Substitutions in a Minibinder Designed against LptE

The target was the lipopolysaccharide assembly lipoprotein LptE from Thiomicrorhabdus: MTTKRSTRWYRFGFILVWAALLSACSFQLRGTGAQTGVLQKVYVEELDGLDYDLRRAILSHWPDGGIQLATSLKEAQVTVSLGQPEFRQRRTARSGQGDTTAELLSLSIAYSLYAEKNDRLLSAGRLQVQRDRQLQPDAVLASEAELKSLRGQMSQALADKLLFKVHSDYSTYLKARKGGSAQ

The starting binder, a 66-residue minibinder, had the sequence: QSDEELIDKVFSELDRLDNDDPRQIRLVEELLKNSGKYSKNVIAMLRFLKRYLEREQAAQAAAAAQ

The predicted pose of the binder on its target:
């Protein structure tokens, strides 16, 4: 009659390690399958190729606005497709000598928003940010520094408007799904 | 009251107000006072929205003062 007490300890240790691994995996599986509610994860297509100022603004501002940037379309509730931003300057006033004394600055971008892993278009359109400025014809270097600063601020504002558009359109989508089910 | 219904409502109410209307910021402030029932992501969005509205209205006020 032979009793193998040492092998019982190795079996218990193996079982405990296995159980701990299974617990970790089951937590992740539940997290991936349950989230159809509040917007949390957004994927931006080709973000690395986007205009530098706009890319930086999205990366720095969107997490503060309640969105995680997903690394892939498969993990996102919304996918965002963007064109390159378009910047325009339009003279709005001139002096008696013909010098420009006021400008309207405009920064715009085309966008498309998708849900259901690109199977459902939520919206498409353009967003725009505008700024008025006064020009001093005799302060050229200060005027160029101001323009660079305004373009950065306008990129931040454009990223913020896009963030709010994503929140708004996703909530409209969820509301329509609930209304459709109830009727 | 669900989070998505709140988000849809806050943006529809903001769309009714003029861009420089001080009621925009007050609306968001009131929602933040009652924020205990909303998810963390919605509260973050509302705080960020308040800061955005403050910056935009300050920019408009500076332009008008010129």
């Amino acid at each position: 009659m032979t009793t193998k007490r040492s092998t019982r300890w190795y079996r218990f240790g193996f079982i405990l390690v296995w159980a701990a691994l299974l617990s970790a995996c089951s937590f992740q599986l539940r997290g991936t399958g349950a989230q159809t509610g509040v917007l949390q994860k957004v994927y931006v297509e080709e973000l690395d190729g986007l205009d530098y100022d706009l890319r930086r603004a999205i990366l720095s501002h969107w997490p503060d606005g309640g969105i995680q940037l997903a690394t892939s379309l498969k993990e996102a509730q919304v996918t965002v497709s963007l064109g390159q931003p378009e910047f325009r300057q339009r003279r709005t006033a001139r002096s008696g000598q013909g010098d420009t004394t006021a400008e309207l600055l405009s920064l715009s971008i085309a966008y498309s928003l998708y849900a259901e892993k690109n199977d459902r278009l939520l919206s498409a359109g353009r967003l725009q940010v505008q700024r008025d400025r006064q020009l001093q014809p005799d302060a050229v270097l200060a005027s160029e520094a101001e323009l660079k600063s305004l373009r950065g601020q306008m990129s931040q504002a454009l990223a913020d408007k896009l963030l709010f558009k994503v929140h708004s359109d996703y909530s409209t989508y969820l509301k329509a799904r609930k209304g459709g089910s109830a009727q | 009251q669900s989070d998505e219904e709140l988000i849809d409502k806050v943006f529809s109410e903001l769309d009714r107000l003029d861009n420089d209307d001080p009621r925009q910021i007050r609306l968001v402030e009131e929602l933040l006072k009652n924020s205990g029932k909303y998810s963390k992501n919605v509260i973050a969005m509302l705080r960020f929205l308040k800061r955005y509205l403050e910056r935009e209205q300050a920019a408009q006020a500076a332009a008008a003062a010129q």

The site lay mainly along the target helix bearing Asp160, Phe164, Ser171 and Lys175. It extended to a neighbouring patch from His61 to Gly66, the loop around Val38 and a strand containing Arg131. The binder met this surface with its first and third helices. All structures and binding effects described here were computed, not measured. Each design was compared with the parent sequence, meaning the best one so far, and its substitutions were discarded unless it became the new parent.

1. The first design placed aspartate at the binder's Asn41, which had hydrogen-bonded to the backbone of target Leu39 and Gly66, and glutamate at Leu49, which had rested on target Phe164. With these substitutions, predicted binding went down sharply. No reliable binding arrangement emerged. Aspartate lacks asparagine's side-chain hydrogen-bond donor, and glutamate is a poor partner for an aromatic face, so either could have been responsible.

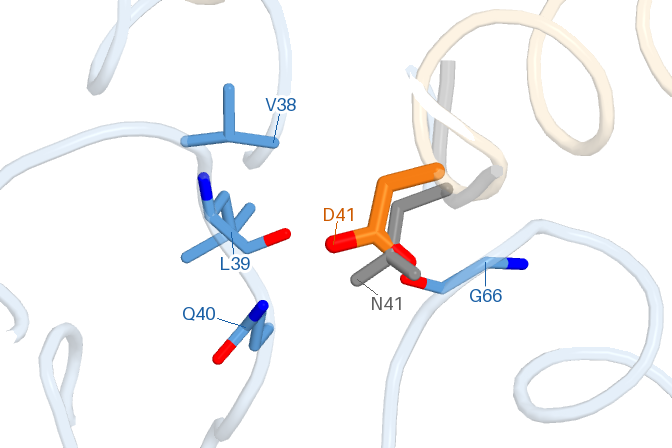
Aspartate in place of Asn41, overlaid on the parent's pose near target Leu39 and Gly66, with the old side chain gray, the new one orange and target residues blue. Only one of the repeated predictions is pictured each time, with dashes for its possible hydrogen bonds; the discussion ignores those that don't recur across predictions.

2. Histidine replaced binder Met45, which had touched target His167, and lysine replaced Phe48, which had lain among target His61, Asp64, Gly65, Asp160, Leu163 and Phe164. Modelled binding deteriorated greatly relative to the parent sequence. The complex could not be placed with confidence. Despite the nearby aspartates, a flexible, charged chain may have filled this partly hydrophobic hollow less well than a ring.

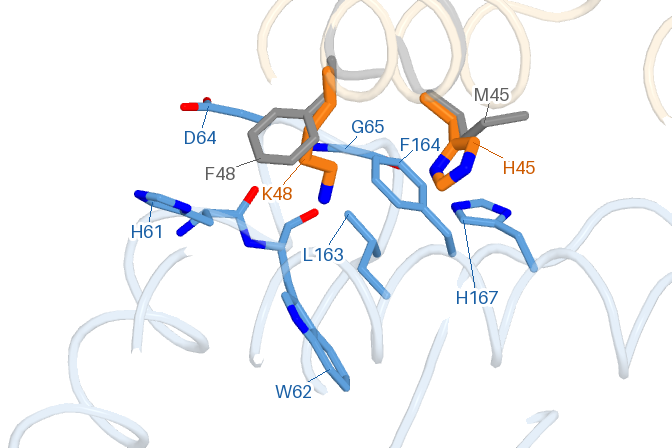
Histidine and lysine in place of Met45 and Phe48, overlaid on the parent's pose near target Leu163, Phe164 and His167.

3. The binder was altered by glutamate in place of Asp18 and glutamine in place of Ala59, neither of which had maintained contact with the target. Its predicted grip tightened, and this design became the parent sequence. Glu18 made no lasting contact, while Gln59 grazed target Arg131. The binder also shifted: its Phe11 gained target His167 and Ser171, and its Ile7 moved from Ser171 to Val38, although binder Asp8 and Phe48 each lost a contact. Glutamine's longer reach may have helped, but the contacts did not clearly explain the gain.

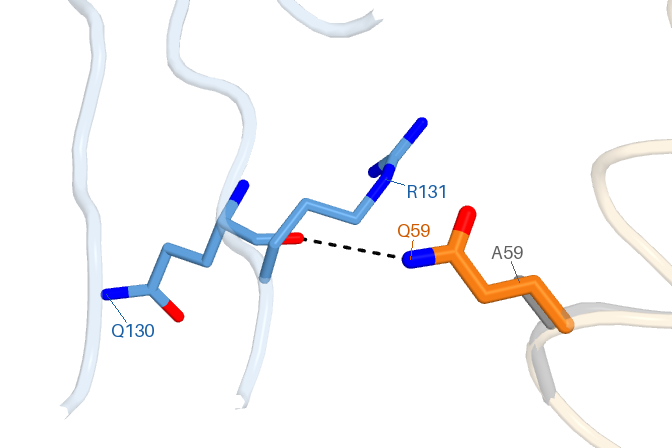
Glutamine in place of Ala59 near target Gln130 and Arg131, with the earlier binder overlaid on the new pose.

4. Alanine replaced both binder Phe11, which had covered target Phe164, His167, Ser168 and Ser171, and Phe48, which had met target Gly65, Asp160, Leu163 and Phe164. Given these substitutions, computed binding dropped steeply. No dependable pose remained. Removing a ring from each contacting helix probably stripped away much of the packing around Phe164.

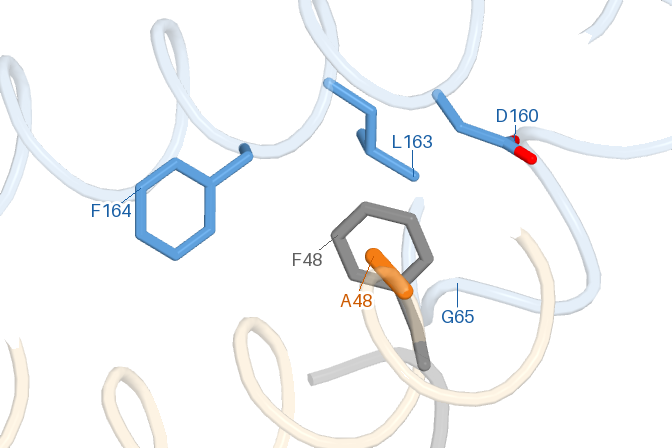
Alanine in place of Phe48, with target Gly65, Asp160, Leu163 and Phe164.

5. Proline replaced binder Asp21, which had no steady target partner, and histidine replaced Phe48 in the hollow by target Asp160 and Leu163. Carrying these, the binder was predicted to bind better, and it became the parent sequence. His48 kept the old contacts, reached target His61 and Asp64, and hydrogen-bonded to Asp160. The pose shifted, bringing binder Met45 onto target Phe164 and Glu4 into a backbone hydrogen bond with target Ser171. A polar ring plausibly suited a hollow that was both hydrophobic and acidic, though Pro21, away from the interface, may also have contributed.

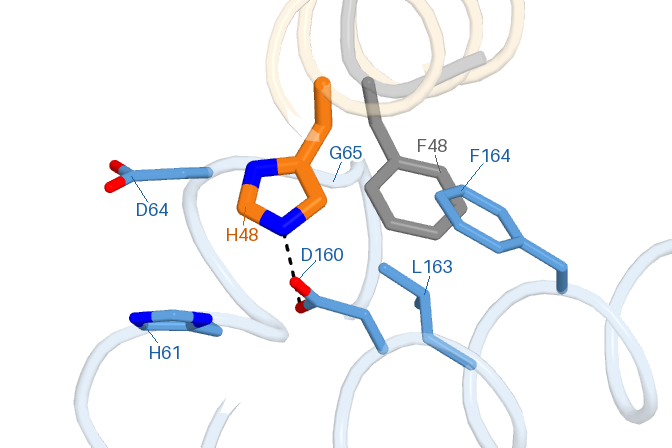
Histidine in place of Phe48, with target His61, Asp64, Asp160, Leu163 and Phe164.

6. The next design had tyrosine in place of binder Leu49, which had lain against target Phe164, and leucine in place of Gln66, which had touched target Gln134. Assessed against the target, it showed a loss in predicted affinity. Tyr49 still met Phe164, but Leu66 had no stable partner. Despite gains elsewhere, binder Glu4 lost its bond to target Ser171, and Gln59 left target Arg131. The bulkier tyrosine may have unsettled the fit, or the lost terminal contact may have mattered.

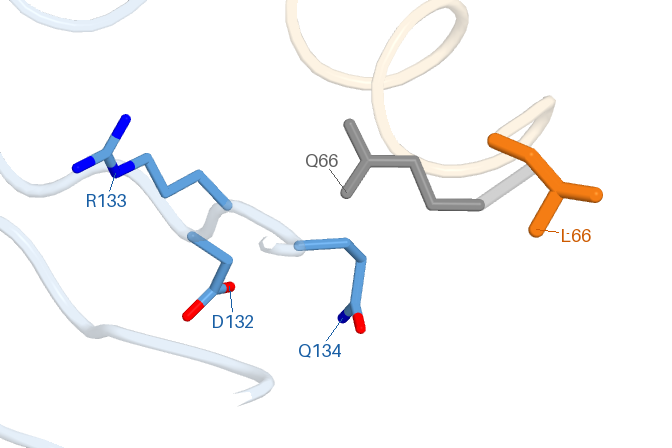
Leucine in place of Gln66, with target Asp132, Arg133 and Gln134.

7. Alanine replaced binder His48, the hydrogen-bond partner of target Asp160, and phenylalanine replaced Leu49 beside target Phe164. When these were applied, expected binding went down markedly. The binder had no well-defined position. Alanine presumably left the hollow empty, and a ring on the next residue did not compensate.

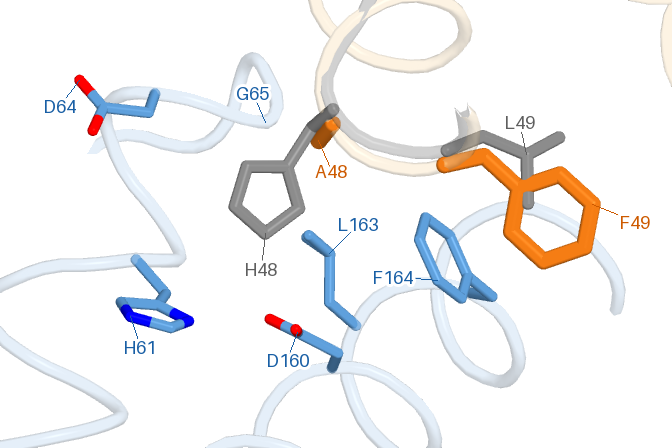
Alanine and phenylalanine in place of His48 and Leu49, overlaid on the parent's pose near target Asp160, Leu163 and Phe164.

8. Arginine replaced binder Tyr52, which had lain across target Ala157, Asp160, Lys161 and Phe164, and histidine replaced Arg55, which had formed a salt bridge with Asp160. Predicted binding deteriorated severely. No trustworthy complex was obtained. Arginine would have exchanged aromatic packing for a positive charge near Lys161, while the shorter, mostly neutral histidine was unlikely to preserve the salt bridge.

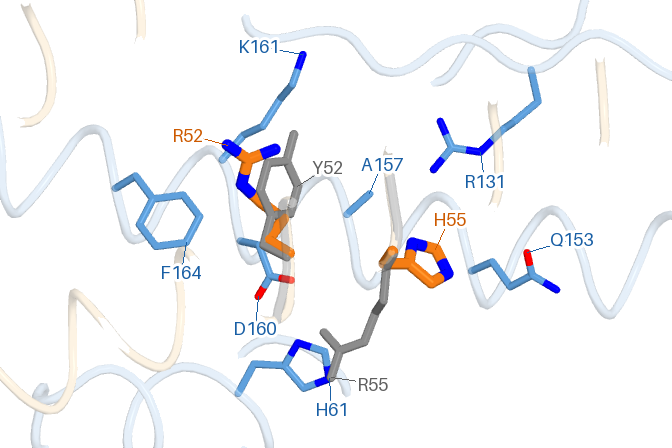
Arginine and histidine in place of Tyr52 and Arg55, overlaid on the parent's pose near target Ala157, Asp160, Lys161 and Phe164.

9. The binder received glutamate in place of Gln1, which had no persistent target contact, and methionine in place of Tyr52, which had spanned target Ala157 to Phe164. Its modelled grip loosened greatly. Glu1 remained free, but the binder took a different pose, with Met52 against target His61 and Asp64. This suggested that hydrophobicity alone could not replace tyrosine's broad ring, although the new terminal charge was not tested separately.

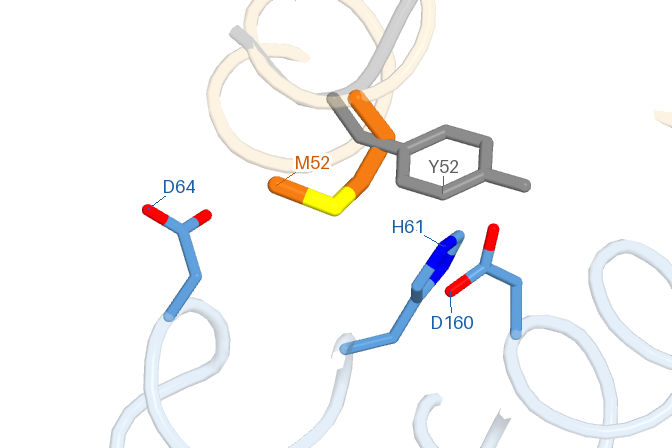
Methionine in place of Tyr52 near target His61, Asp64 and Asp160, with the earlier binder overlaid on the new pose.

10. Valine replaced binder Ile7, which had touched target Ser171, and proline replaced Leu49, a neighbour of target Phe164. With this pair, computed binding fell steeply. The binder's placement was uncertain. Valine removed only one carbon, whereas proline interrupts a helix's backbone hydrogen bonds, making it the likelier cause.

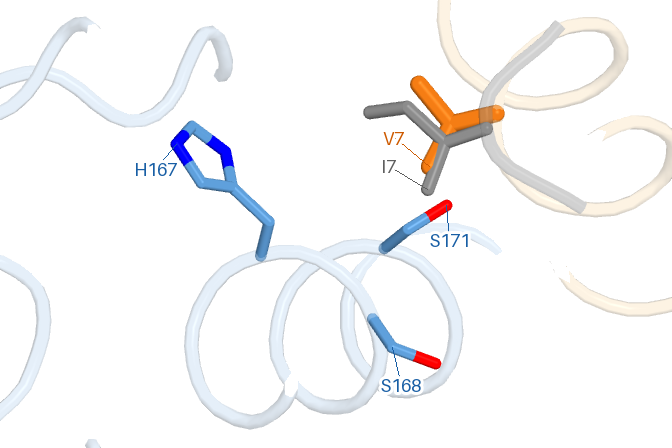
Valine in place of Ile7, overlaid on the parent's pose near target His167, Ser168 and Ser171.

11. Lysine replaced binder Glu4, which had bonded through its backbone to target Ser171, touched Leu174 and Lys175, and formed a salt bridge with Lys178. Histidine replaced binder Ala44, which had brushed target Asp64, Gly65 and Gly66. Carrying both, the binder was expected to bind far worse than the parent sequence. It found no convincing pose. The reversed charge probably repelled the target's lysines, and histidine may have crowded its glycines.

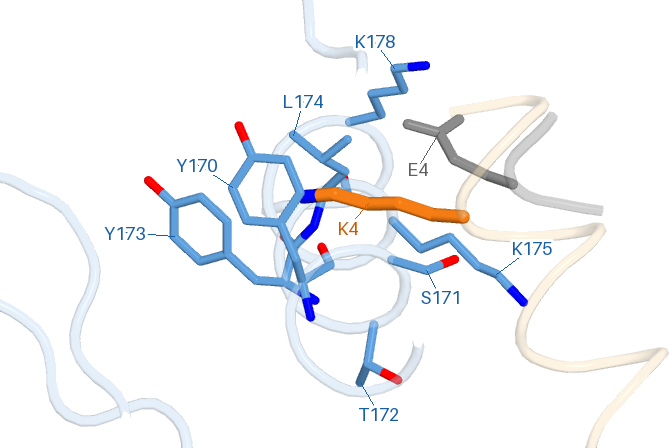
Lysine in place of Glu4, overlaid on the parent's pose near target Ser171, Leu174, Lys175 and Lys178.

12. Serine replaced binder His48, which had occupied the hollow beside target Asp160, and lysine replaced Leu49 next to target Phe164. This design showed a large loss in predicted affinity. Its orientation on the target was unresolved. Serine can form hydrogen bonds but was probably too short to fill the hollow, while lysine brought charge to a hydrophobic contact.

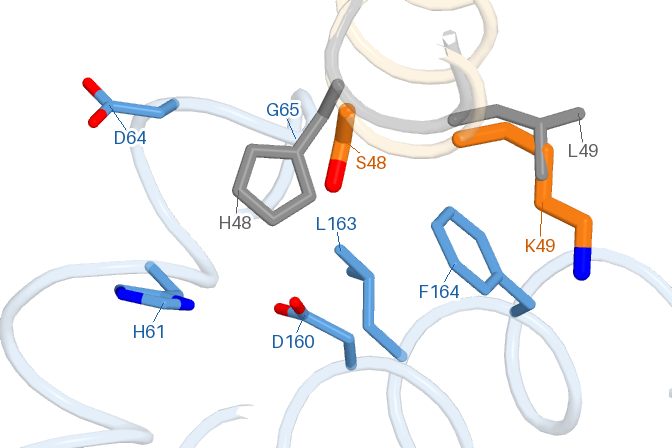
Serine and lysine in place of His48 and Leu49, overlaid on the parent's pose near target Asp64, Asp160 and Phe164.

13. Leucine replaced binder Glu4, the salt-bridge partner of target Lys178, and arginine replaced Leu49, which had adjoined target Phe164. Once these were introduced, modelled binding went down sharply. No credible arrangement was found. Leucine could not pair with Lys178, and arginine placed a bulky charge by the aromatic ring; either might have sufficed.

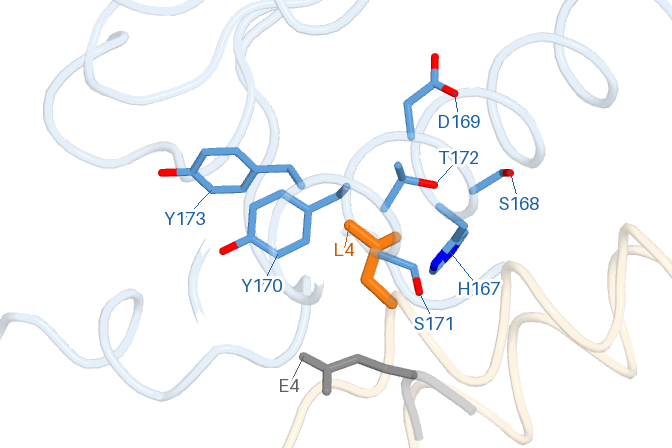
Leucine in place of Glu4, overlaid on the parent's pose near target Tyr170, Ser171 and Thr172.

14. Alanine replaced binder Phe11, which had contacted target Phe164 and Ser168, and glutamine replaced Leu49, also against Phe164. Computed binding deteriorated greatly relative to the parent sequence. Both new residues still touched Phe164, as did binder Val10, but His48 and Tyr52 lost contact with it. Those changes outweighed a new hydrogen bond from binder His48 and a salt bridge from Arg51, both to target Asp64, or so it appeared: extra polar contacts seemed a poor exchange for close packing.

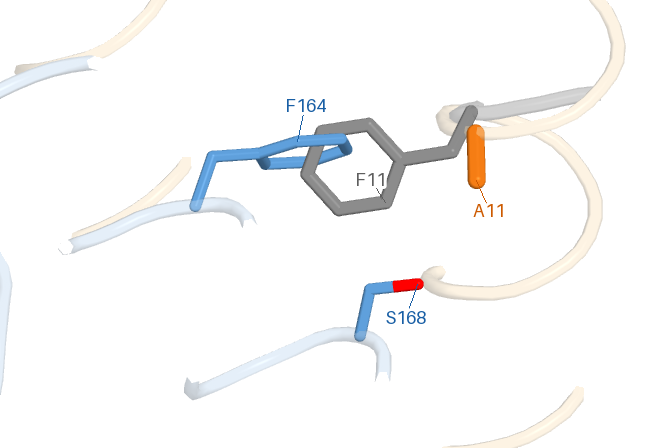
Alanine in place of Phe11, with target Phe164 and Ser168.

15. The binder was given lysine in place of Ile7, which had abutted target Ser171, and arginine in place of Tyr52, which had covered target Lys161 and Phe164. Its predicted hold weakened severely. The complex could not be modelled reliably. Both substitutions put positive charge at packing positions, which probably suited this lysine-bearing target helix poorly.

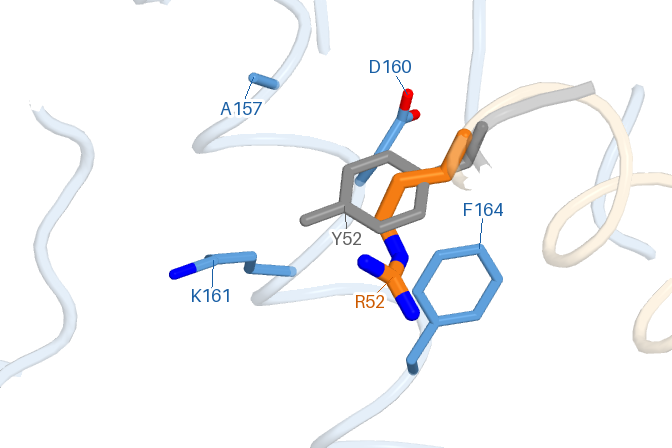
Arginine in place of Tyr52, overlaid on the parent's pose near target Ala157, Asp160, Lys161 and Phe164.

16. Threonine replaced binder His48 and alanine replaced Tyr52, both of which had contacted target Asp160 and Phe164. Given these substitutions, expected binding dropped heavily. The binder settled into no clear position. Losing rings on successive turns probably left the third helix too little bulk to fit against the target.

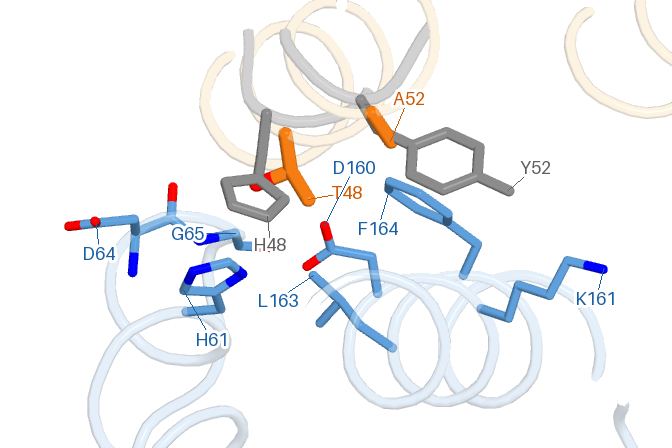
Threonine and alanine in place of His48 and Tyr52, overlaid on the parent's pose near target Asp160, Lys161 and Phe164.

17. Histidine replaced binder Ile7, beside target Ser171, and glycine replaced Gln59, which in the current parent touched target Arg131 and hydrogen-bonded to Gln153. With these, the binder was predicted to bind much worse. Its pose was indeterminate. Glycine removed the contacting side chain and tends to destabilise helices, while histidine may have fitted poorly in isoleucine's space.

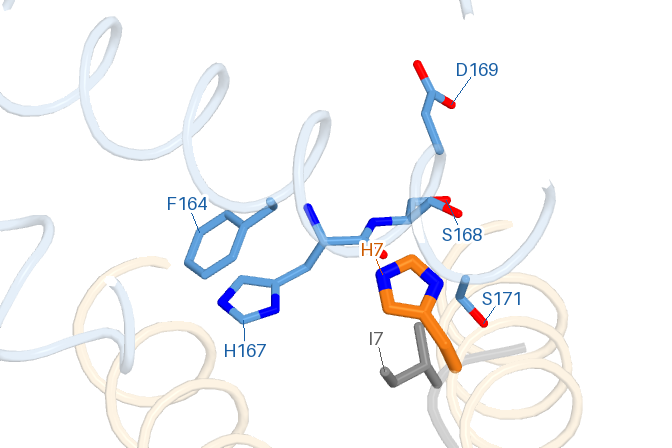
Histidine in place of Ile7, overlaid on the parent's pose near target His167, Ser168 and Ser171.

18. Phenylalanine replaced binder Ile7, which had met target Ser171, and alanine replaced Phe11, which had lain on target Phe164 and Ser168. The design showed a large loss in computed affinity. No well-supported complex resulted. A ring placed one turn earlier apparently could not stand in for Phe11, and may itself have crowded the target helix.

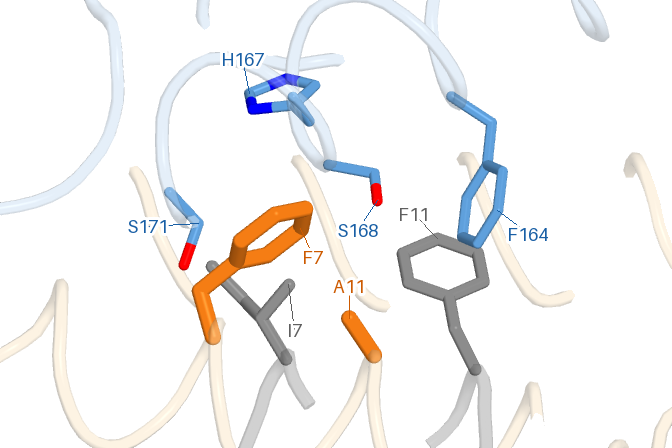
Phenylalanine and alanine in place of Ile7 and Phe11, with target Phe164, His167, Ser168 and Ser171.

The best design overall was the fifth, carrying glutamate in place of Asp18, proline in place of Asp21, histidine in place of Phe48 and glutamine in place of Ala59. It was predicted to bind far better than the starting binder, through a confidently modelled interface. Its sequence was: QSDEELIDKVFSELDRLENDPPRQIRLVEELLKNSGKYSKNVIAMLRHLKRYLEREQAQQAAAAAQ

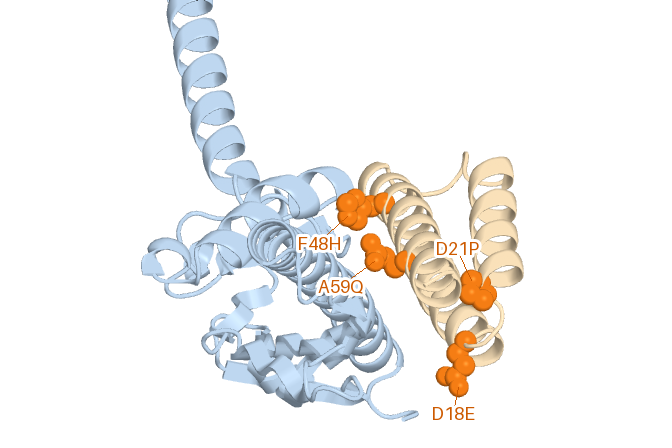
The whole final complex, with the target pale blue, the binder pale orange and the side chains that differ from the start as orange spheres.

Because substitutions came in pairs, the preferences of individual positions remained inferences. The predictions favoured close packing around target Phe164, supplied by binder Phe11, Met45, Leu49 and Tyr52, with aromatic rings at 11 and 52 and aliphatic side chains at 49 and, beside target Ser171, at 7. At position 48 they favoured a ring, preferably histidine, which could both fill the hollow and bond to target Asp160. Around this core, the best model paired binder Glu4 and Asp8 with target Lys178 and Lys175, Arg55 with target Asp160, and Glu56 with target Arg131, while the amides of binder Asn41 and Gln59 provided hydrogen bonds. The predictions disfavoured designs with small residues at 11, 48 or 52, charges at the packing positions, loss of the acid at 4, or proline or glycine within the third helix's binding face.